A binding site that mixes exposed aromatic rings with charged and hydrogen-bonding groups poses a chemical problem: a binder has to cover the nonpolar surface while making up for the water it strips from the polar one. Here the site belongs to a LysR family transcriptional regulator from Pseudomonadota, and the binder is a 90-residue helical minibinder. All structures and binding effects below come from computation, not from measurement.

Target sequence: MRQGGDPYADPEPSSVPRSEAHLSIRIDLTTGRFGPGKAALLRAIGETGSISAAARTLGMSYARAWHLTEDMNAVFRERLVDTFAGGNRRGGASLTPTGEQVLEIYESIRAEAEQAVAKELAAIDSMRG

Starting binder: SREERERRMNTLKKVMGAAIRAIKAGRLKEFDVDVDMDALTPKDRRLVRKLKKAAKKGDVAGAKKVIRKLLKIMEKLDEEEEEEEEEEEQ

Structure prediction before any mutation:
Amino acid sequence: MRQGGDPYADPEPSSVPRSEAHLSIRIDLTTGRFGPGKAALLRAIGETGSISAAARTLGMSYARAWHLTEDMNAVFRERLVDTFAGGNRRGGASLTPTGEQVLEIYESIRAEAEQAVAKELAAIDSMRG
Amino acid sequence: SREERERRMNTLKKVMGAAIRAIKAGRLKEFDVDVDMDALTPKDRRLVRKLKKAAKKGDVAGAKKVIRKLLKIMEKLDEEEEEEEEEEEQ
């Protein structure tokens, strides 16, 4: 990152530690990026039913989660996340059918890529200091 | 008050959301938003005016700078709400 502290920038944090080597995949489209941070947020919104709860689950501020949601909704032709009034002060959120499909495709890409290069990942992991 | 904080938060989200969509679409000069300015503080209003001015010029970098400032205000509002909820639970 050129400046490190720009909240409008779209950093894709590897926020979940893993016990072994893994792939962190960012898909660059002409309209924007979709990587592990946005995928994790999309999944958390689907599981919790709100941006606020998703943010808490992921240890990020509500403002950042809201901003990432607006950003990912602008990357694709259709919205990935719908928001609605109801239930609480900040309302709820759910994945659209497109949001569910994008998440499923992203997770399949990552899983298949890791499987395809499992030997190479293990080899690199064995070289770490 | 909590009600005032909520109205302010929702207004800021409307402003920022419209600007973010306009930037992503490459249509920043078309950015225009009609919101209840009475829901905003004087500082918020200055930032919204700055955002509209940057948008009129097509100044994407300037508009992003203002959005960053508005996001920081949003973070502070969220922190204040969390503090009040914790006090009420005690």

The binder starts with helices 1 and 3 facing the target. Its K13, M16, I20, L71 and M74 gather around target W66, while R21, K24, D78 and E81 form salt bridges with target E70, D71, R90 and R89, respectively. This design is the first lead.

Trial 1. Against the target, K13V/D78N makes for a far worse predicted binder. In the lead, helix 1 residue K13 hydrogen-bonds to target Y62 and rests on W66, while helix 3 residue D78 lies against Y62 and pairs with R90. Valine lacks the reach and donor group of lysine, and asparagine lacks the charge of aspartate. No reliable pose emerges, and the loss cannot be assigned to either substitution.

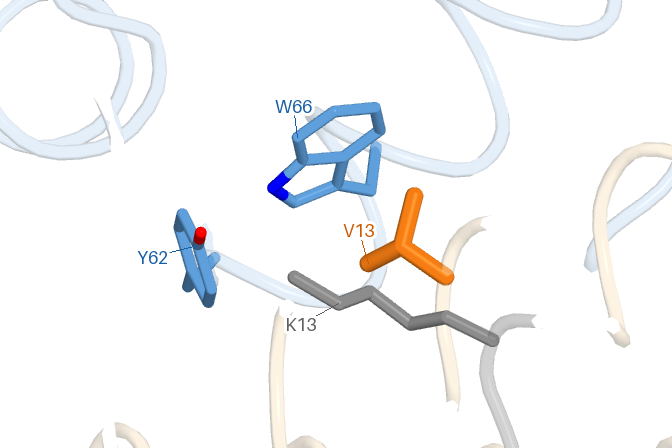
K13V beside target Y62 and W66, with the old side chain gray, the new one orange and target residues blue. In every panel, a dashed line is a polar contact in that particular model; the description keeps to bonds found in a majority of the models.

Trial 2. E81R is predicted to make little difference to binding. This helix 3 position gives up its packing and salt bridge with target R89 and places a positive charge near R90. That so unfavorable an exchange is tolerated suggests the original ion pair contributes little. The lead keeps E81.

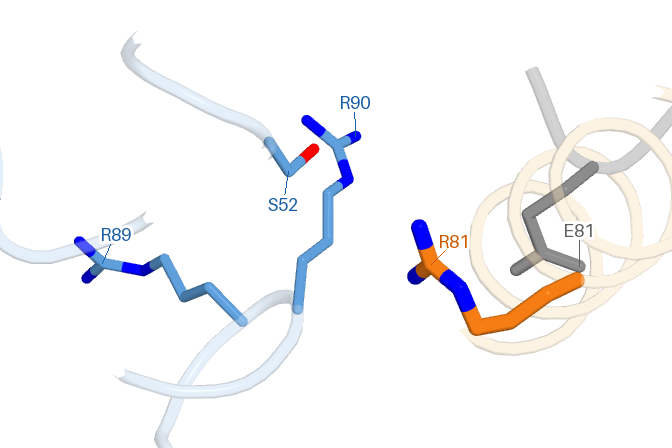
E81R with target S52, R89 and R90.

Trial 3. Status of R2D/I67W: predicted affinity greatly diminished versus the current lead. Binder R2, in helix 1, lies against target R89 despite their like charges, and I67, in helix 3, has no steady target contact. The variant has no dependable pose. Tryptophan may be too bulky here, but the accompanying charge reversal leaves the cause open.

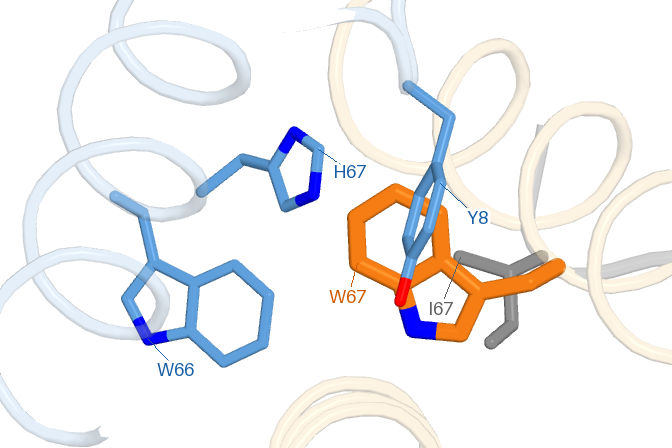
I67W, laid onto the earlier design's pose, with target Y8, W66 and H67.

Trial 4. Within the binder, the G17A/E75D change increases its computed affinity for the target. In helix 1, G17 only grazes target W66 and E70, whereas alanine sets a methyl group against W66. In helix 3, E75 simply rests on target A63; the shorter aspartate keeps that contact and hydrogen-bonds to S61 and the backbone of Y62 and A63.

Those backbone groups lie at the start of a target helix, where free amides suit a carboxylate. Either substitution could supply the gain, which comes despite binder R21 losing its salt bridge to E70. Both enter the lead.

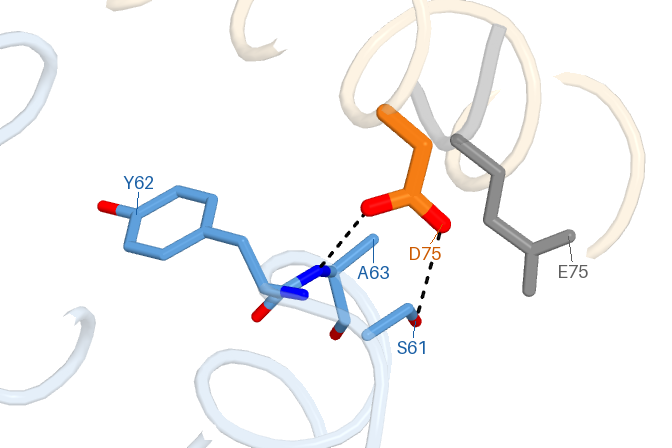
E75D with target S61, Y62 and A63.

Trial 5. K13H is expected to make a worse binder. Histidine keeps the hydrogen bond to target Y62 and the contact with W66, but no longer packs against Y62. Binder L71 and M74 also lose contact with target H67 and A63, respectively. A hydrogen bond alone seems insufficient; the long, flexible lysine chain may matter too.

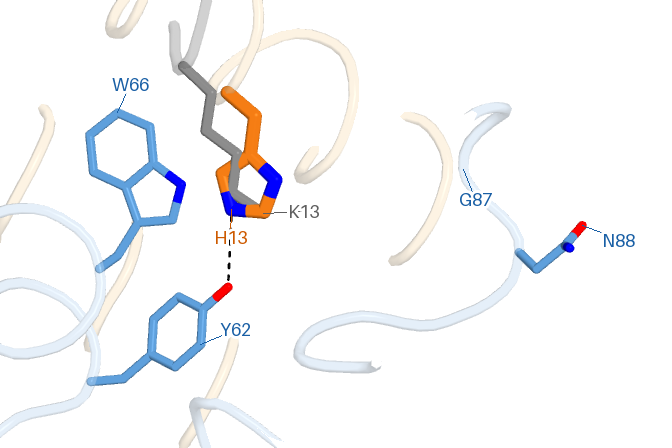
K13H with target Y62, W66, G87 and N88.

Trial 6. D78I is predicted to impair binding. Aspartate and isoleucine both sit against target Y62, so the contacts do not explain the decline. Adding hydrophobic bulk beside this ring is apparently not enough, and D78 stays.

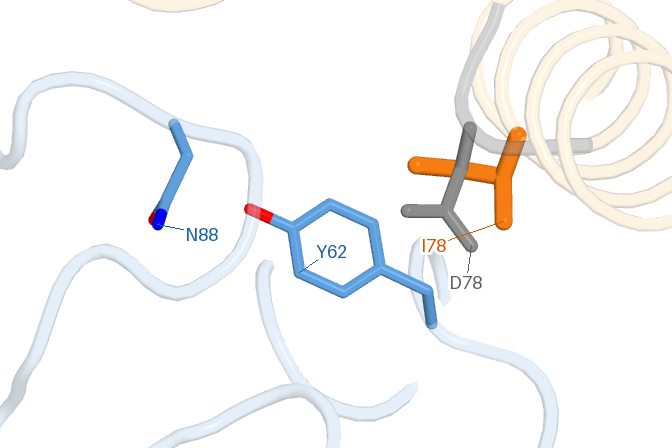
D78I with target Y62 and N88.

Trial 7. Status of L71Y: modelled affinity diminished versus the current lead. Leucine in helix 3 fits against target A63, W66 and H67. Tyrosine keeps these partners and adds a hydrogen bond to H67, but the binder shifts, gaining contacts near target Y62, S52 and R56 while K24 stops packing on D71. The larger ring may force a poorer overall fit.

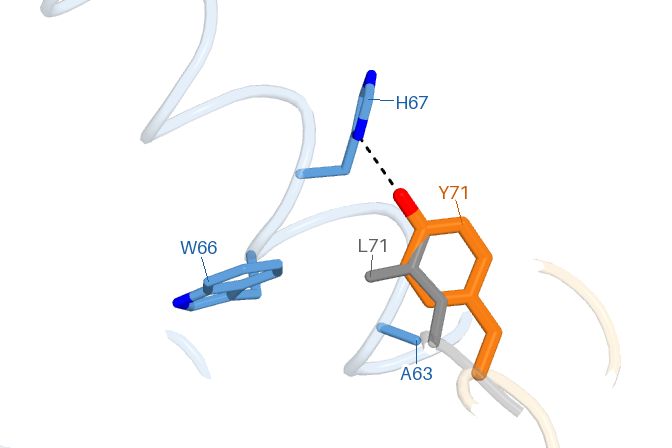
L71Y with target A63, W66 and H67.

Trial 8. The K64R change leaves the binder's predicted affinity about where it was. Neither side chain holds a steady target contact from this helix 3 position, and the charge is conserved. Elsewhere, binder R68 and L71 reach target Y8 while I20 leaves W66, with no clear net effect. K64 is kept.

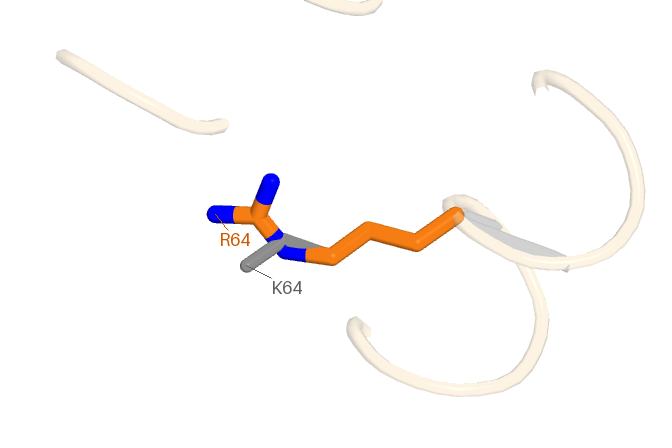
K64R, with the old binder laid onto the new pose and no target residue close enough to draw.

Trial 9. D78H makes for a better predicted binder against the target. Histidine preserves the packing on target Y62 and adds a hydrogen bond to S52, which binder E82 now also bonds to. A flat, polar ring plausibly suits a spot between a tyrosine and a serine better than either aspartate or branched isoleucine. H78 joins A17 and D75 in the lead.

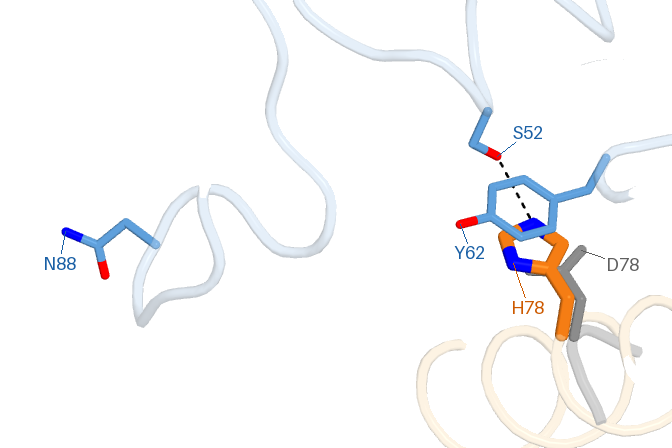
D78H with target S52, Y62 and N88.

Trial 10. E6R is expected to have no appreciable effect on binding. Neither glutamate nor arginine engages the target steadily from this early part of helix 1, which may be why reversing the charge matters so little. The lead is unchanged.

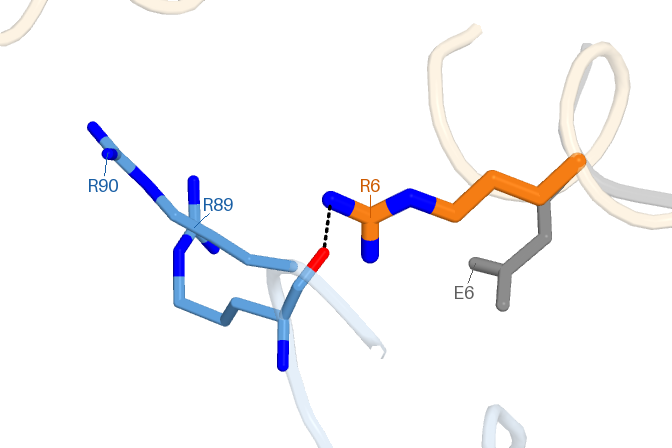
E6R with target R89 and R90.

Trial 11. Status of I20V/L71V: computed affinity sharply diminished versus the current lead. Binder I20, in helix 1, and L71 both cover target W66 and H67. Neither valine reaches W66: in a shifted pose, V20 meets target P7, Y8 and H67, and V71 meets G5, P7 and A63. Binder A17 loses W66 too. Uncovering the tryptophan is a likely cause, though the share of each substitution is unknown.

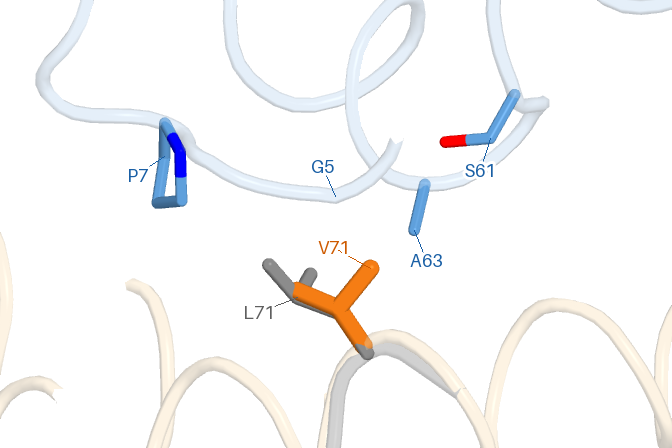
L71V, with the old binder laid onto the new pose, beside target G5, P7, S61 and A63.

Trial 12. Within the binder, E6H/E82Q does not noticeably alter the expected affinity. H6 only brushes target G87, where E6 has no steady partner. In helix 3, Q82 gives up the glutamate's hydrogen bond to target S52 and salt bridge to R56, keeping only faint contact with them and R90. These polar links seem dispensable, unless H6 compensates. Neither substitution is adopted.

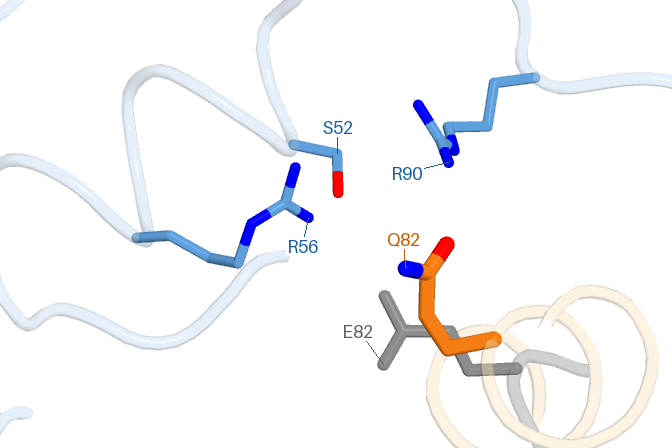
E82Q with target S52, R56 and R90.

Trial 13. Against the target, M16V makes for a worse predicted binder. Valine still touches target W66 from helix 1, as methionine does, but binder I20 loses W66 and M74 loses Y62 and A63. The long methionine may support the surrounding nonpolar cluster in a way that a short, branched side chain cannot.

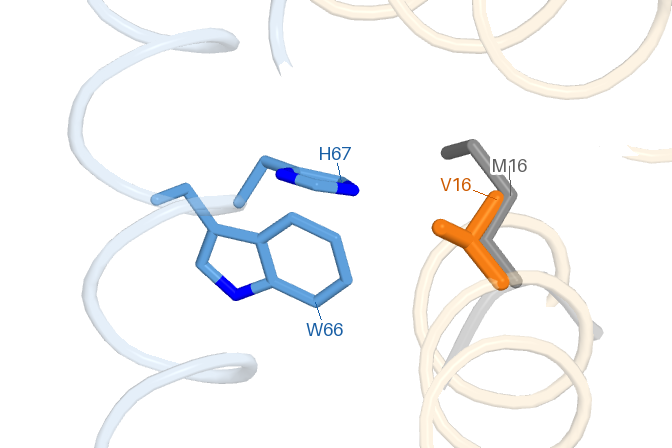
M16V with target W66 and H67.

Trial 14. K24V is predicted to improve binding. In helix 1, lysine forms a salt bridge with target D71 and packs on D71 and A74, but also sits near the positive K38. Valine drops both charge interactions and settles against A74 and V75. A compact hydrophobic group on this nonpolar patch, perhaps helped by relief of repulsion, appears to outweigh the ion pair. V24 is carried forward.

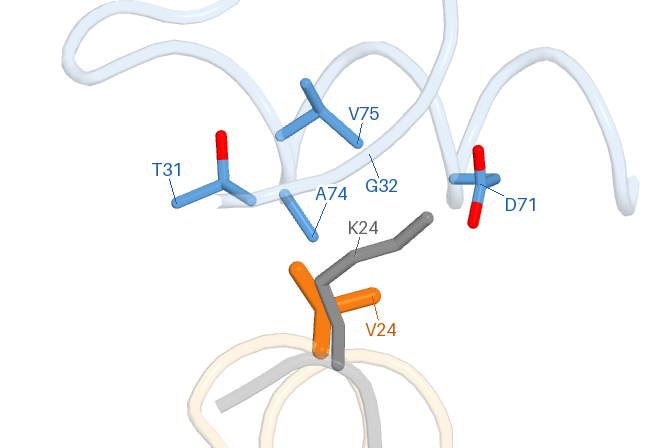
K24V with target T31, G32, D71, A74 and V75.

Trial 15. Status of H78F/E85D: predicted affinity roughly retained from the current lead. Phenylalanine stays against target Y62 and replaces the hydrogen bond to S52 with packing. Farther along helix 3, D85 pairs with target R89, whereas E85 has no steady partner; binder R2 and E81 also meet R89. Ring shape may matter more than hydrogen bonding at position 78, but the new salt bridge could mask a loss. The lead keeps H78 and E85.

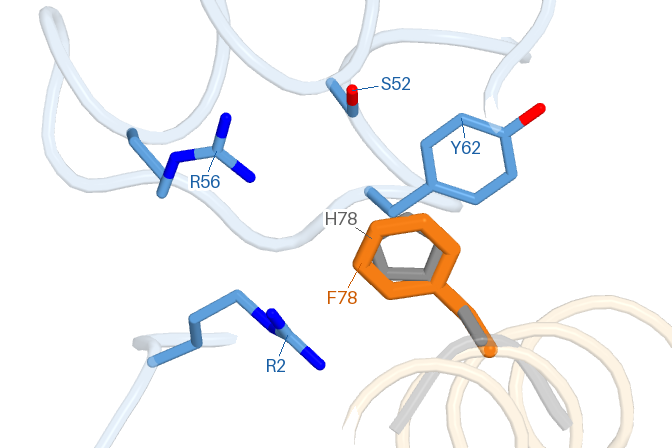
H78F with the target's R2, S52, R56 and Y62.

Trial 16. The L71N change greatly decreases the binder's computed affinity. Leucine in the current lead contacts target P7, A63, W66 and H67; with asparagine, no trustworthy pose is found. The two are similar in size, so burying a polar amide against this largely nonpolar surface is the likely problem. Together with the tyrosine and valine variants, this suggests that both shape and hydrophobicity count here.

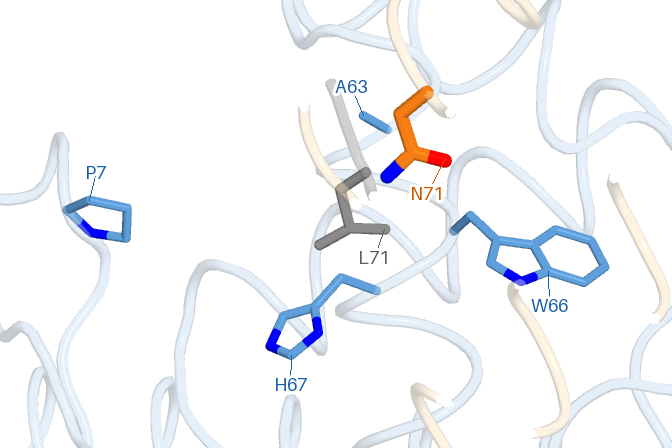
L71N with target P7, A63, W66 and H67.

Trial 17. K13L is predicted to make a worse binder. Leucine keeps the contact with target W66 but loses both the packing and the hydrogen bond with Y62. Like histidine, it does only part of the job of lysine, whose chain lies along both rings and ends in a donor group. K13 stays.

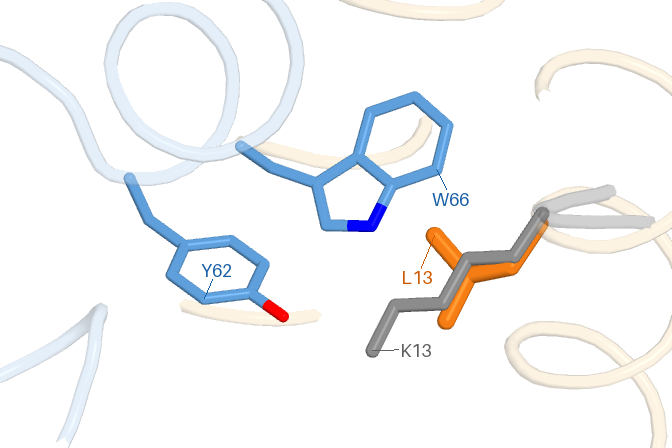
K13L with target Y62 and W66.

The best design overall is the lead from trial 14, carrying G17A/K24V/E75D/D78H. It is predicted to bind far better than the starting design, with a confidently modelled interface.

Final binder: SREERERRMNTLKKVMAAAIRAIVAGRLKEFDVDVDMDALTPKDRRLVRKLKKAAKKGDVAGAKKVIRKLLKIMDKLHEEEEEEEEEEEQ

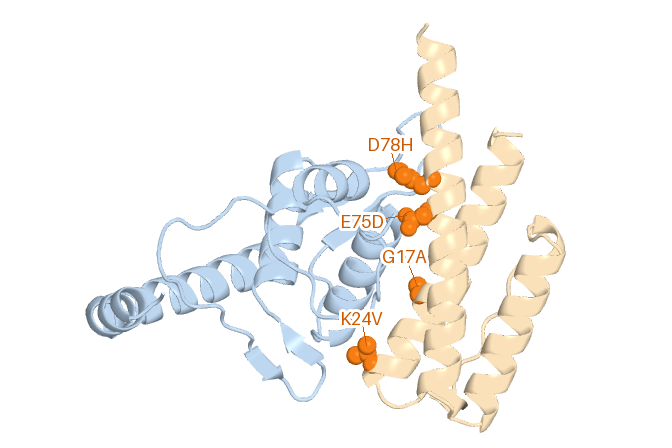
The whole final complex, with the target pale blue, the binder pale orange and side chains that differ from the start as orange spheres.

The predictions favor a binder that closely covers target W66 and its neighbors Y62, A63 and H67. Binder M16, A17, I20, L71 and M74 provide that nonpolar surface. Position 71 does best with leucine, position 16 with methionine over valine, and position 13 with a lysine that both packs and hydrogen-bonds. Around this center, the models favor a small hydrophobic residue at 24 for target A74 and V75, and a flat ring such as histidine at 78 for Y62 and S52. They also favor a short carboxylate at 75 for target S61 and the adjoining backbone, though its benefit is seen only together with A17.

The changes to avoid, by these predictions, are shortening the side chains around target W66, putting a polar or oversized residue at binder position 71, and relying on branched hydrophobic bulk at 78. Substitutions at 6, 64, 81, 82 and 85 appear to matter little, and close fit around the target's aromatic rings seems to count for more than salt bridges at the rim.